Nanobody recognition of a helical face on a bacterial phosphopantetheine attachment protein

The chosen site on the phosphopantetheine attachment protein of Bacillus thuringiensis is largely helical, and it mixes hydrophobic side chains with hydroxyl, amide and charged groups. A binder has to cover the nonpolar surface while finding partners for the polar groups that it removes from water. This problem was explored by mutating a nanobody. No experiment stands behind the structures or affinities described here; all are computed predictions.

The target sequence was: MTLRNFIYEKFEIVESDEDFKNDVDLFNYGFIDSLGATVLNAFIEDTFSIEITTKDVMTFPLNTINEITEFISIKIGEKK

The starting nanobody was: EVQLVESGGGLVQAGGSLRLSCVASGITISNSFTAWYRQPPGNERDWVATIFDDNGVYADSVKGRFTVSRDNAKNTLYLQMNSLEPEDTATYYCWDHEYEIWGQGTLVTVSS

Structure prediction before any mutation:
Amino acid sequence: MTLRNFIYEKFEIVESDEDFKNDVDLFNYGFIDSLGATVLNAFIEDTFSIEITTKDVMTFPLNTINEITEFISIKIGEKK
Amino acid sequence: EVQLVESGGGLVQAGGSLRLSCVASGITISNSFTAWYRQPPGNERDWVATIFDDNGVYADSVKGRFTVSRDNAKNTLYLQMNSLEPEDTATYYCWDHEYEIWGQGTLVTVSS
């Protein structure tokens, strides 16, 4: 399951929604609220076997699909 | 069996271009989270670029110079590297999320 597919299925976003883009702020635009953020972070941690710490959230922007993809990539590179 | 094999590395002068290939065997990478990393001699592994859902995401140091792409028919990940700098000298590795495997790496040396 891809990150994009998880988000639109879990939060019931219409697939053809032109505003659901990889660079749109999912929270300010209203696709995901604070409870949804908790669910999304748990999905990311489980799927990619990484840990999202409070320091990570304070340090990295995790508001768009592109930002989340970048974060995941960096954390994977650090695991070994 | 299951493996990723990088190729296309070599010696190039600054300002030059190279295209790296990562051929997957025993797995399908067409819908996978797949990425390029690099390890400069004696240093930690750094993230370079990721392709996910046909969308490329890049480290700041390579934005505008490198392009990641995938050819699903050939089960191959590519990294097009333009405007190369000596700081790009490293062994480049591809990585696949689905099987959590690394390739053997291909060496890129950029001389001034």

Residues are numbered sequentially along each chain, without an antibody numbering scheme, and mutations always refer to the binder. In the starting model, the binder's F33 in CDR1 lay against the target's F48, T69, I72, S73 and I76. Framework residues Y37 and W47 met the helix around target S73, CDR2 reached toward the target's N terminus and its N22 and N66, and CDR3 touched its T47, F48 and I76. Each mutant was made from, and compared with, the best design so far.

The first mutant, F to S at position 33 with F to Y at position 52, was predicted to lose a great deal of affinity. The original rings had covered the patch around target F48 and, from CDR2, the target's T2, L3 and T69. Serine offers far less nonpolar surface, and tyrosine adds a hydroxyl that needs a partner. The mutant could not be placed reliably on the target, however, and neither mutation could be blamed alone.

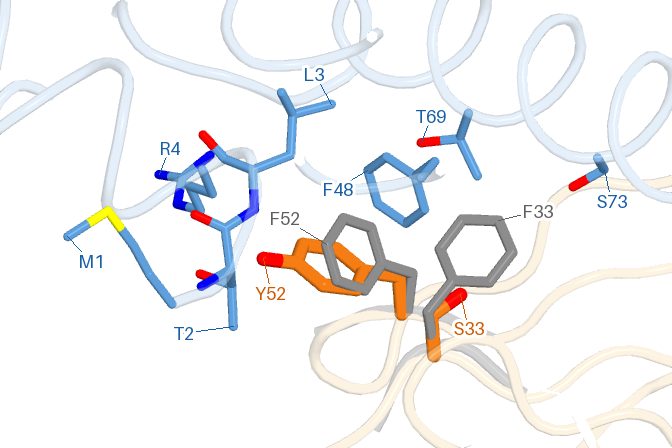
Positions 33 (F to S) and 52 (F to Y), laid onto the earlier pose near target T2, L3, F48 and T69, with old side chains gray, new ones orange and target residues blue. The close-ups each come from a single predicted structure, whose polar contacts are dashed; a bond that most other predictions lack is treated as absent in the text.

With F to L at position 33 and V to I at position 57, the binder was expected to keep about the same affinity for the target. L33 retained only target F48 as a partner, while I57 in CDR2 stayed against T69 and E70 but left N66. The binder's N55 also lost its hydrogen bond to N66, and its F52 gained contact with N22. Both mutations preserved hydrophobic character, which may explain the tolerance. The starting design was retained.

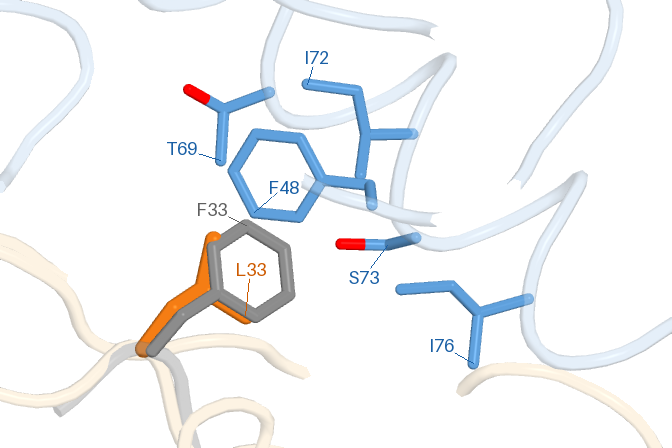
F to L at position 33, beside target F48, T69, I72, S73 and I76.

N to D at position 55, in CDR2, had a neutral influence on predicted binding and was not adopted. Asparagine had rested against target N22 and hydrogen-bonded to N66, whereas aspartate bonded to N22. The two side chains have nearly the same shape, and one polar contact apparently substituted for the other.

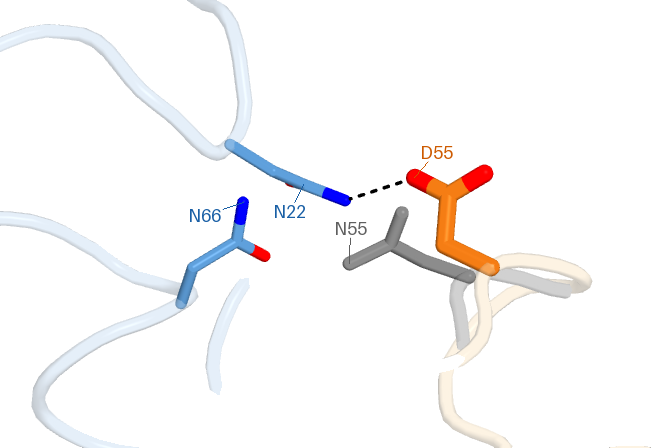
N to D at position 55, with target N22 and N66.

The F to D mutant at position 52 gained predicted affinity and became the best design so far. Aspartate kept the contact with target T2, gave up the ring's packing against L3 and T69, and formed a hydrogen bond to the L3 backbone. Nearby, the binder's D53 came against T2 and its N55 bonded to N22. A carboxylate is a strong acceptor for a backbone NH, so this edge of the site seemed better served by a polar anchor than by a ring.

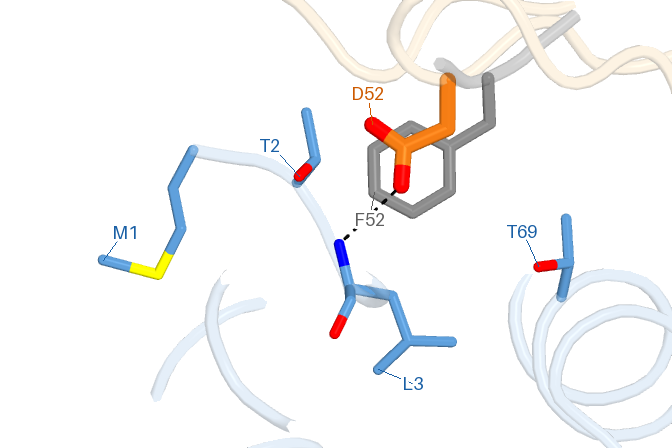
F to D at position 52, near target M1, T2, L3 and T69.

A mutant combining F to Y at position 33 with D to G at positions 52 and 53 was expected to lose affinity for the target, and was discarded. Y33 traded target I72 for T2 and bonded to the L3 backbone, but the glycines kept almost no contact. The binder's N55 lost its bond to N22, and its D60 came near the like charge of target E70. Loss of the aspartate anchor was a plausible cause, although not an isolated one.

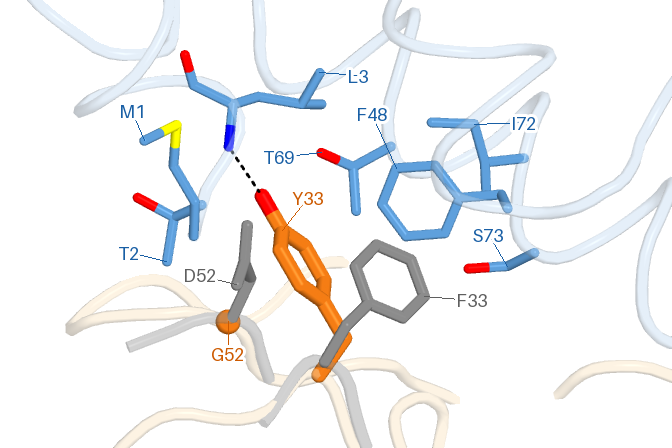
F to Y at position 33 and D to G at position 52, near target T2, L3, F48 and T69.

F to N at position 33, made alone, disfavored binding in the prediction and was not kept. Phenylalanine had touched target F48, T69 and I72, while asparagine reached only F48. Leucine had shown the same reduced reach without an overall penalty, which suggested that the difficulty lay in putting a polar amide against a hydrophobic patch.

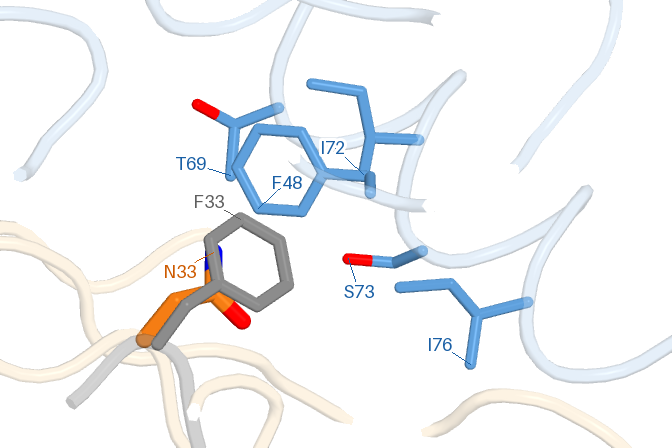
F to N at position 33, facing target F48, T69, I72, S73 and I76.

The mutant with D to G at position 53 and H to Y at position 97 gained computed affinity, and both mutations were carried forward. G53 only grazed target T2, where aspartate had made firmer contact. In CDR3, Y97 kept the histidine's contacts with target T47 and F48 and extended to M1, while the binder's W102 came against I76. Broader aromatic packing may have helped, but its share could not be separated from that of the glycine.

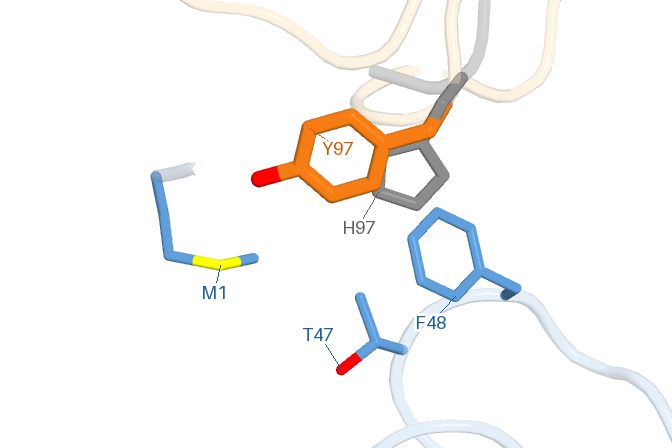
H to Y at position 97, with target M1, T47 and F48.

With N to T at position 55, the binder was predicted to lose affinity for the target, so asparagine stayed. N55 had by now been hydrogen-bonded to both target N22 and N66. Threonine kept only the N22 bond, and the binder's W47 lost a bond to target S73. Since aspartate had earlier been tolerated without the N66 bond, the short, β-branched shape of threonine may have been part of the problem.

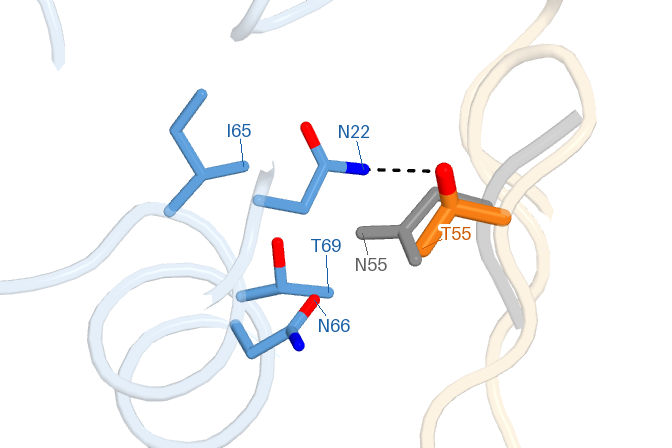
N to T at position 55, among target N22, I65, N66 and T69.

N to I at position 55 disfavored modelled binding and was also set aside. Isoleucine touched target N22 but could form neither of the asparagine's hydrogen bonds, and the binder's V57 lost contact with N66. A branched hydrocarbon was probably a poor partner for the target's amides.

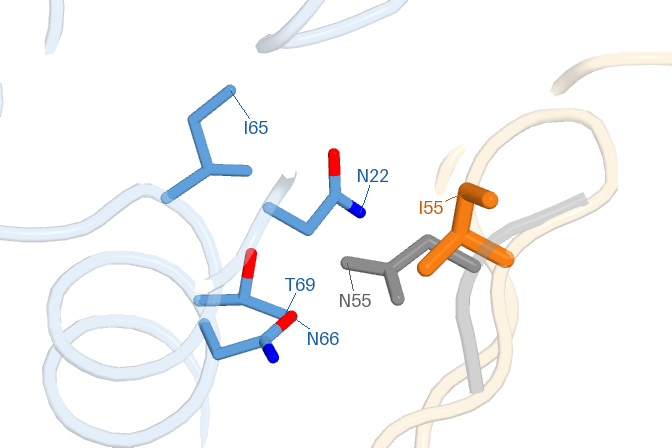
N to I at position 55, among target N22, I65, N66 and T69.

The T to S mutant at position 28, in CDR1, kept its predicted affinity and was not taken further. Neither residue made lasting contact with the target. The bond from the binder's W47 to target S73 disappeared again, this time without evident cost, suggesting that it mattered little.

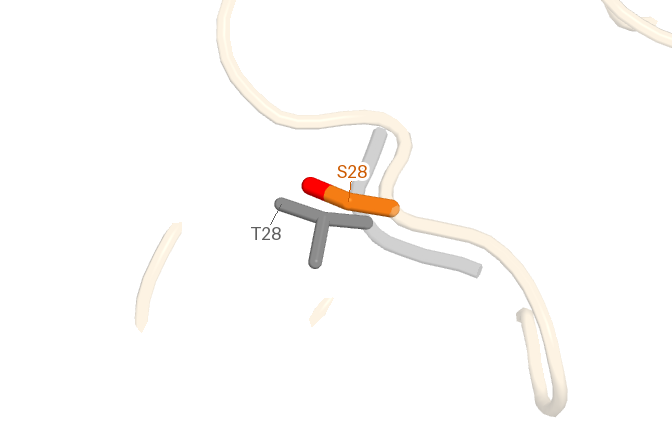
T to S at position 28, with no target residue close enough to be drawn.

With N to G at position 31, also in CDR1, the binder was expected to match the affinity of the best design so far, which remained unchanged. Both residues merely brushed target T2, so removing the amide sacrificed little at the interface.

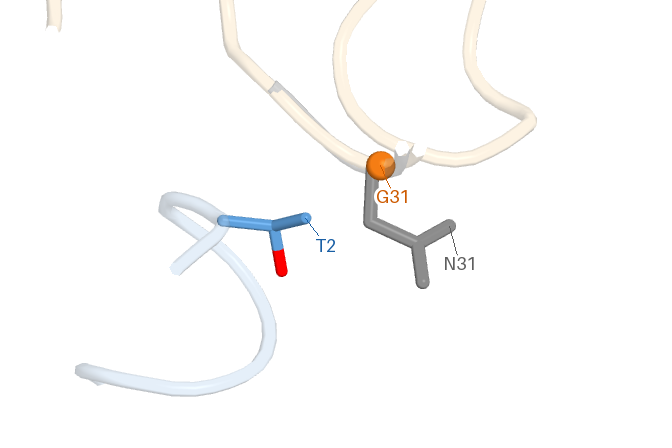
N to G at position 31, near target T2.

T to Y at position 50 together with N to Y at position 55 strongly disfavored predicted binding, and both were rejected. T50, in CDR2, had lain against target T69 and hydrogen-bonded to S73, while N55 had linked N22 and N66. No dependable binding mode emerged for the mutant. Large rings may have crowded a region suited to small polar groups, but their separate effects were unknown.

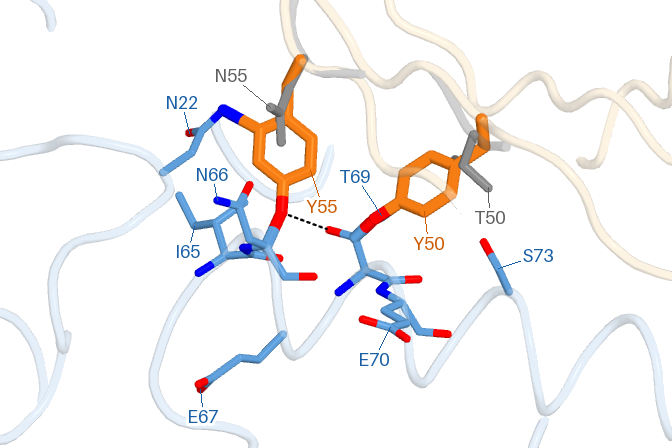
T to Y at position 50 and N to Y at position 55, near target N22, N66, T69 and S73.

The E to D mutant at position 100, in CDR3, kept its computed affinity and was not adopted. Glutamate had formed a hydrogen bond to target S49 and a salt bridge with K79. The shorter aspartate kept only the salt bridge, and the binder's W47 again lost its bond to S73. Preserving the charge appeared to be sufficient here.

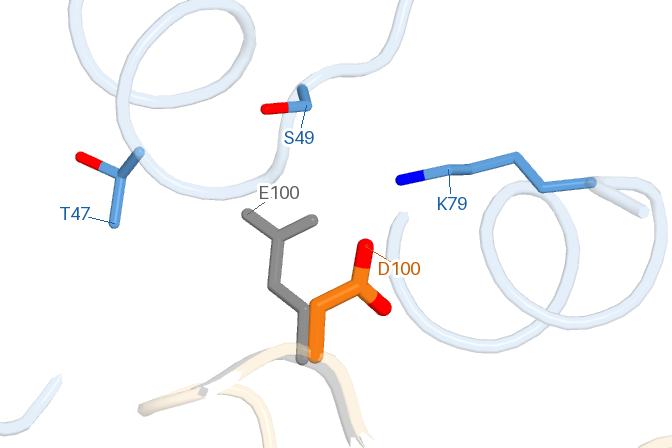
E to D at position 100, with target T47, S49 and K79.

A mutant carrying T to D at position 28, N to T at position 55 and Y to N at position 97 was expected to lose affinity for the target, and was dropped. D28 stayed clear of the target, and T55 again bonded only to N22. N97 gave up target M1 but kept F48 and bonded to the T47 backbone. Because T55 had been unfavorable alone, the result said little against N97.

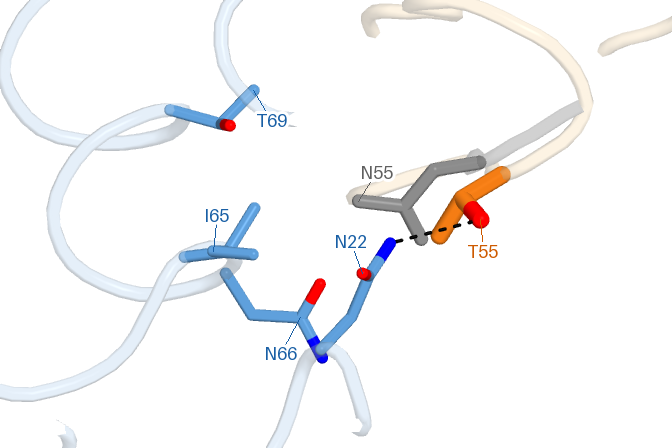
N to T at position 55, near target N22, I65, N66 and T69.

The combination of F to L at position 33, W to Y at position 95 and Y to Q at position 97 had a neutral influence on predicted binding and was not retained. L33 again touched only target F48, and Y95 in CDR3 took over the tryptophan's contact with I76. Q97 left M1, kept F48 and bonded to the T47 backbone. The binder's W102 left I76, and its W47 exchanged the S73 bond for contact with I74. The new backbone bond may have offset some lost packing.

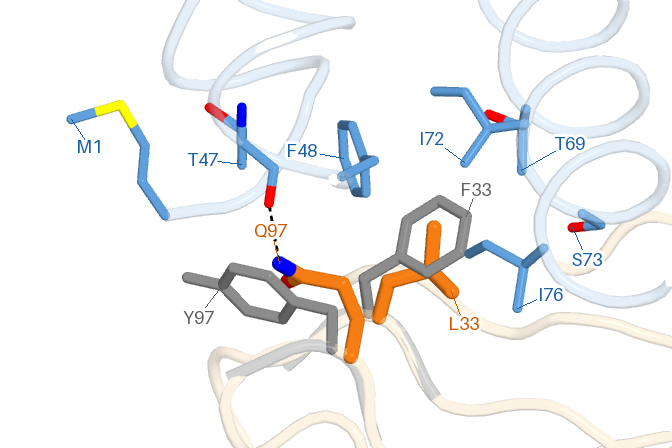
F to L at position 33 and Y to Q at position 97, near target T47, F48, I72 and I76.

The mutant with N to G at position 31, Y to N at position 97 and E to K at position 98 gained predicted affinity and became the best design so far. G31, neutral when tested alone, still only skimmed target T2. N97 again left M1, stayed against F48 and bonded to the T47 backbone. Neither residue at position 98 in CDR3 engaged the target steadily. The backbone bond, the charge reversal or the combination might have been responsible.

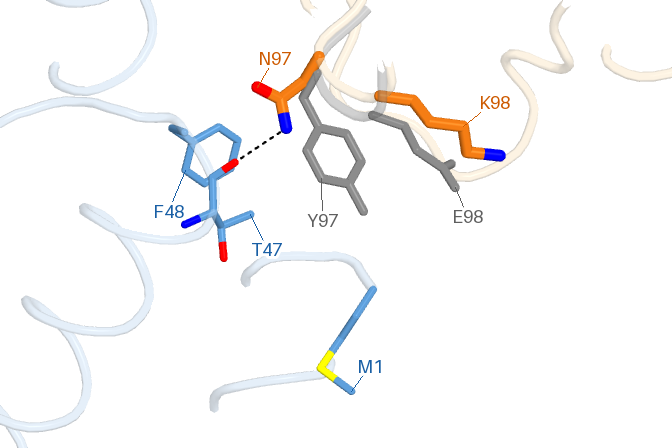
Y to N at position 97 and E to K at position 98, near target M1, T47 and F48.

With T to Q at position 50 and N to K at position 97, the binder was predicted to lose much of its affinity for the target, and neither mutation was kept. The mutant had no reliable modelled placement. Longer side chains could have disrupted the threonine's fit against target T69 and S73, or the asparagine's against T47 and F48. Position 50 had now been enlarged in two very unfavorable mutants, though never alone.

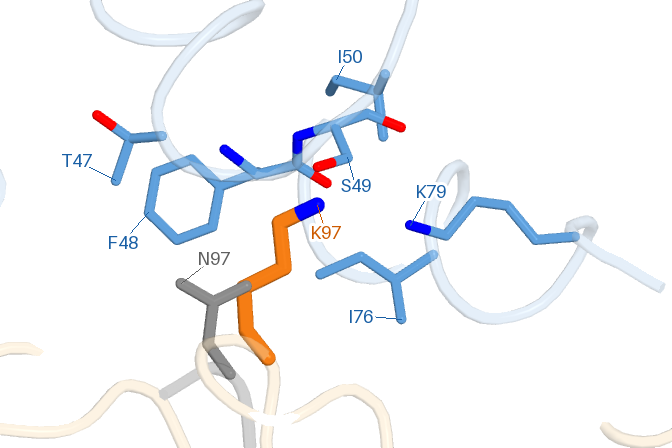
N to K at position 97, laid onto the earlier pose near target T47, F48, S49 and K79.

D to N at position 52 strongly disfavored computed binding, and aspartate was retained. Asparagine still touched target T2 but lost the hydrogen bond to the L3 backbone, a loss not offset by new contact between the binder's F33 and target S73. As the side chains are almost equal in size, the result pointed to the charged carboxylate, a stronger acceptor than an amide, as the important feature.

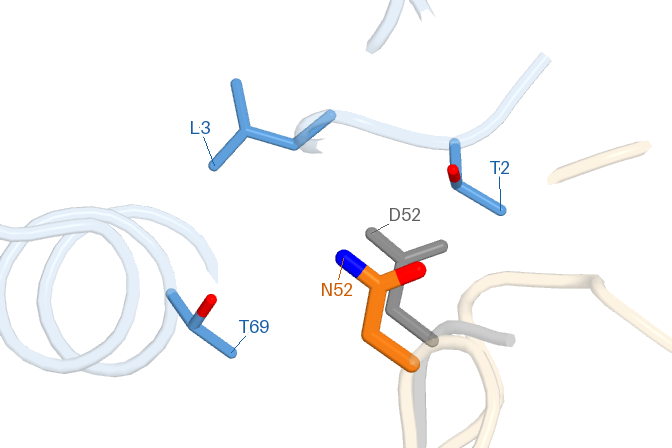
D to N at position 52, with target T2, L3 and T69.

The mutant with T to M at position 34, in CDR1, and G to L at position 56, in CDR2, gained predicted affinity, and both mutations were kept. Neither position held a steady contact with the target before or after, and the binder's F33 lost contact with target T69. The contacts did not explain the gain, although an effect on the nanobody's own loops was possible.

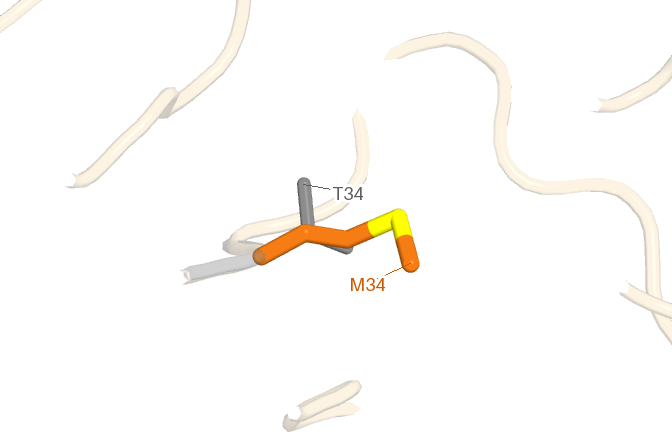
T to M at position 34, with no target residue close enough to be drawn.

This last mutant was the best overall, with a confidently modelled interface and predicted binding far better than at the start. It differed from the starting nanobody at G31, M34, D52, G53, L56, N97 and K98.

Its sequence was: EVQLVESGGGLVQAGGSLRLSCVASGITISGSFMAWYRQPPGNERDWVATIDGDNLVYADSVKGRFTVSRDNAKNTLYLQMNSLEPEDTATYYCWDNKYEIWGQGTLVTVSS

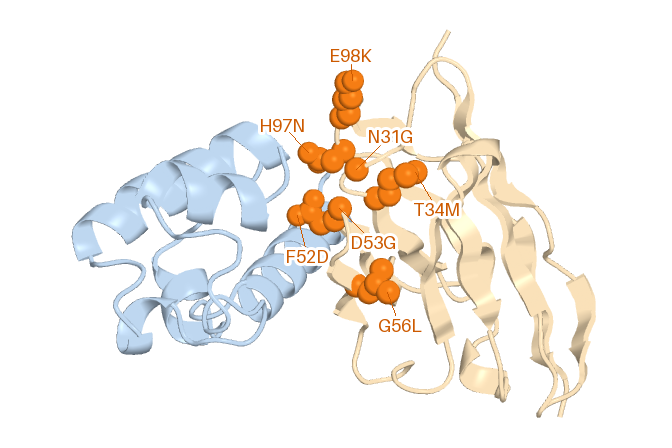
The final complex, with the target pale blue, the binder pale orange and side chains that differ from the start shown as orange spheres.

Taken together, the predictions favored hydrophobic cover for the target's F48, I72 and I76, bordered by closely fitting polar groups. The cover came from the binder's F33, with leucine tolerated in combination, and from W95 and W102 against I76. Y37, W47 and V57 lay along the target helix, with Y37 bonded to the S73 backbone. The clearest polar preference was for aspartate at position 52, bonded to the backbone of target L3. The models also favored a small hydroxyl-bearing residue at position 50 for target S73, and asparagine at position 55 for N22 and N66, where aspartate was tolerated. Position 97 accommodated a ring or an amide beside target T47 and F48, and position 100 either acidic residue. The predictions argued against small polar residues at position 33, loss of the carboxylate at position 52, β-branched residues at position 55 and, less certainly, larger side chains at position 50.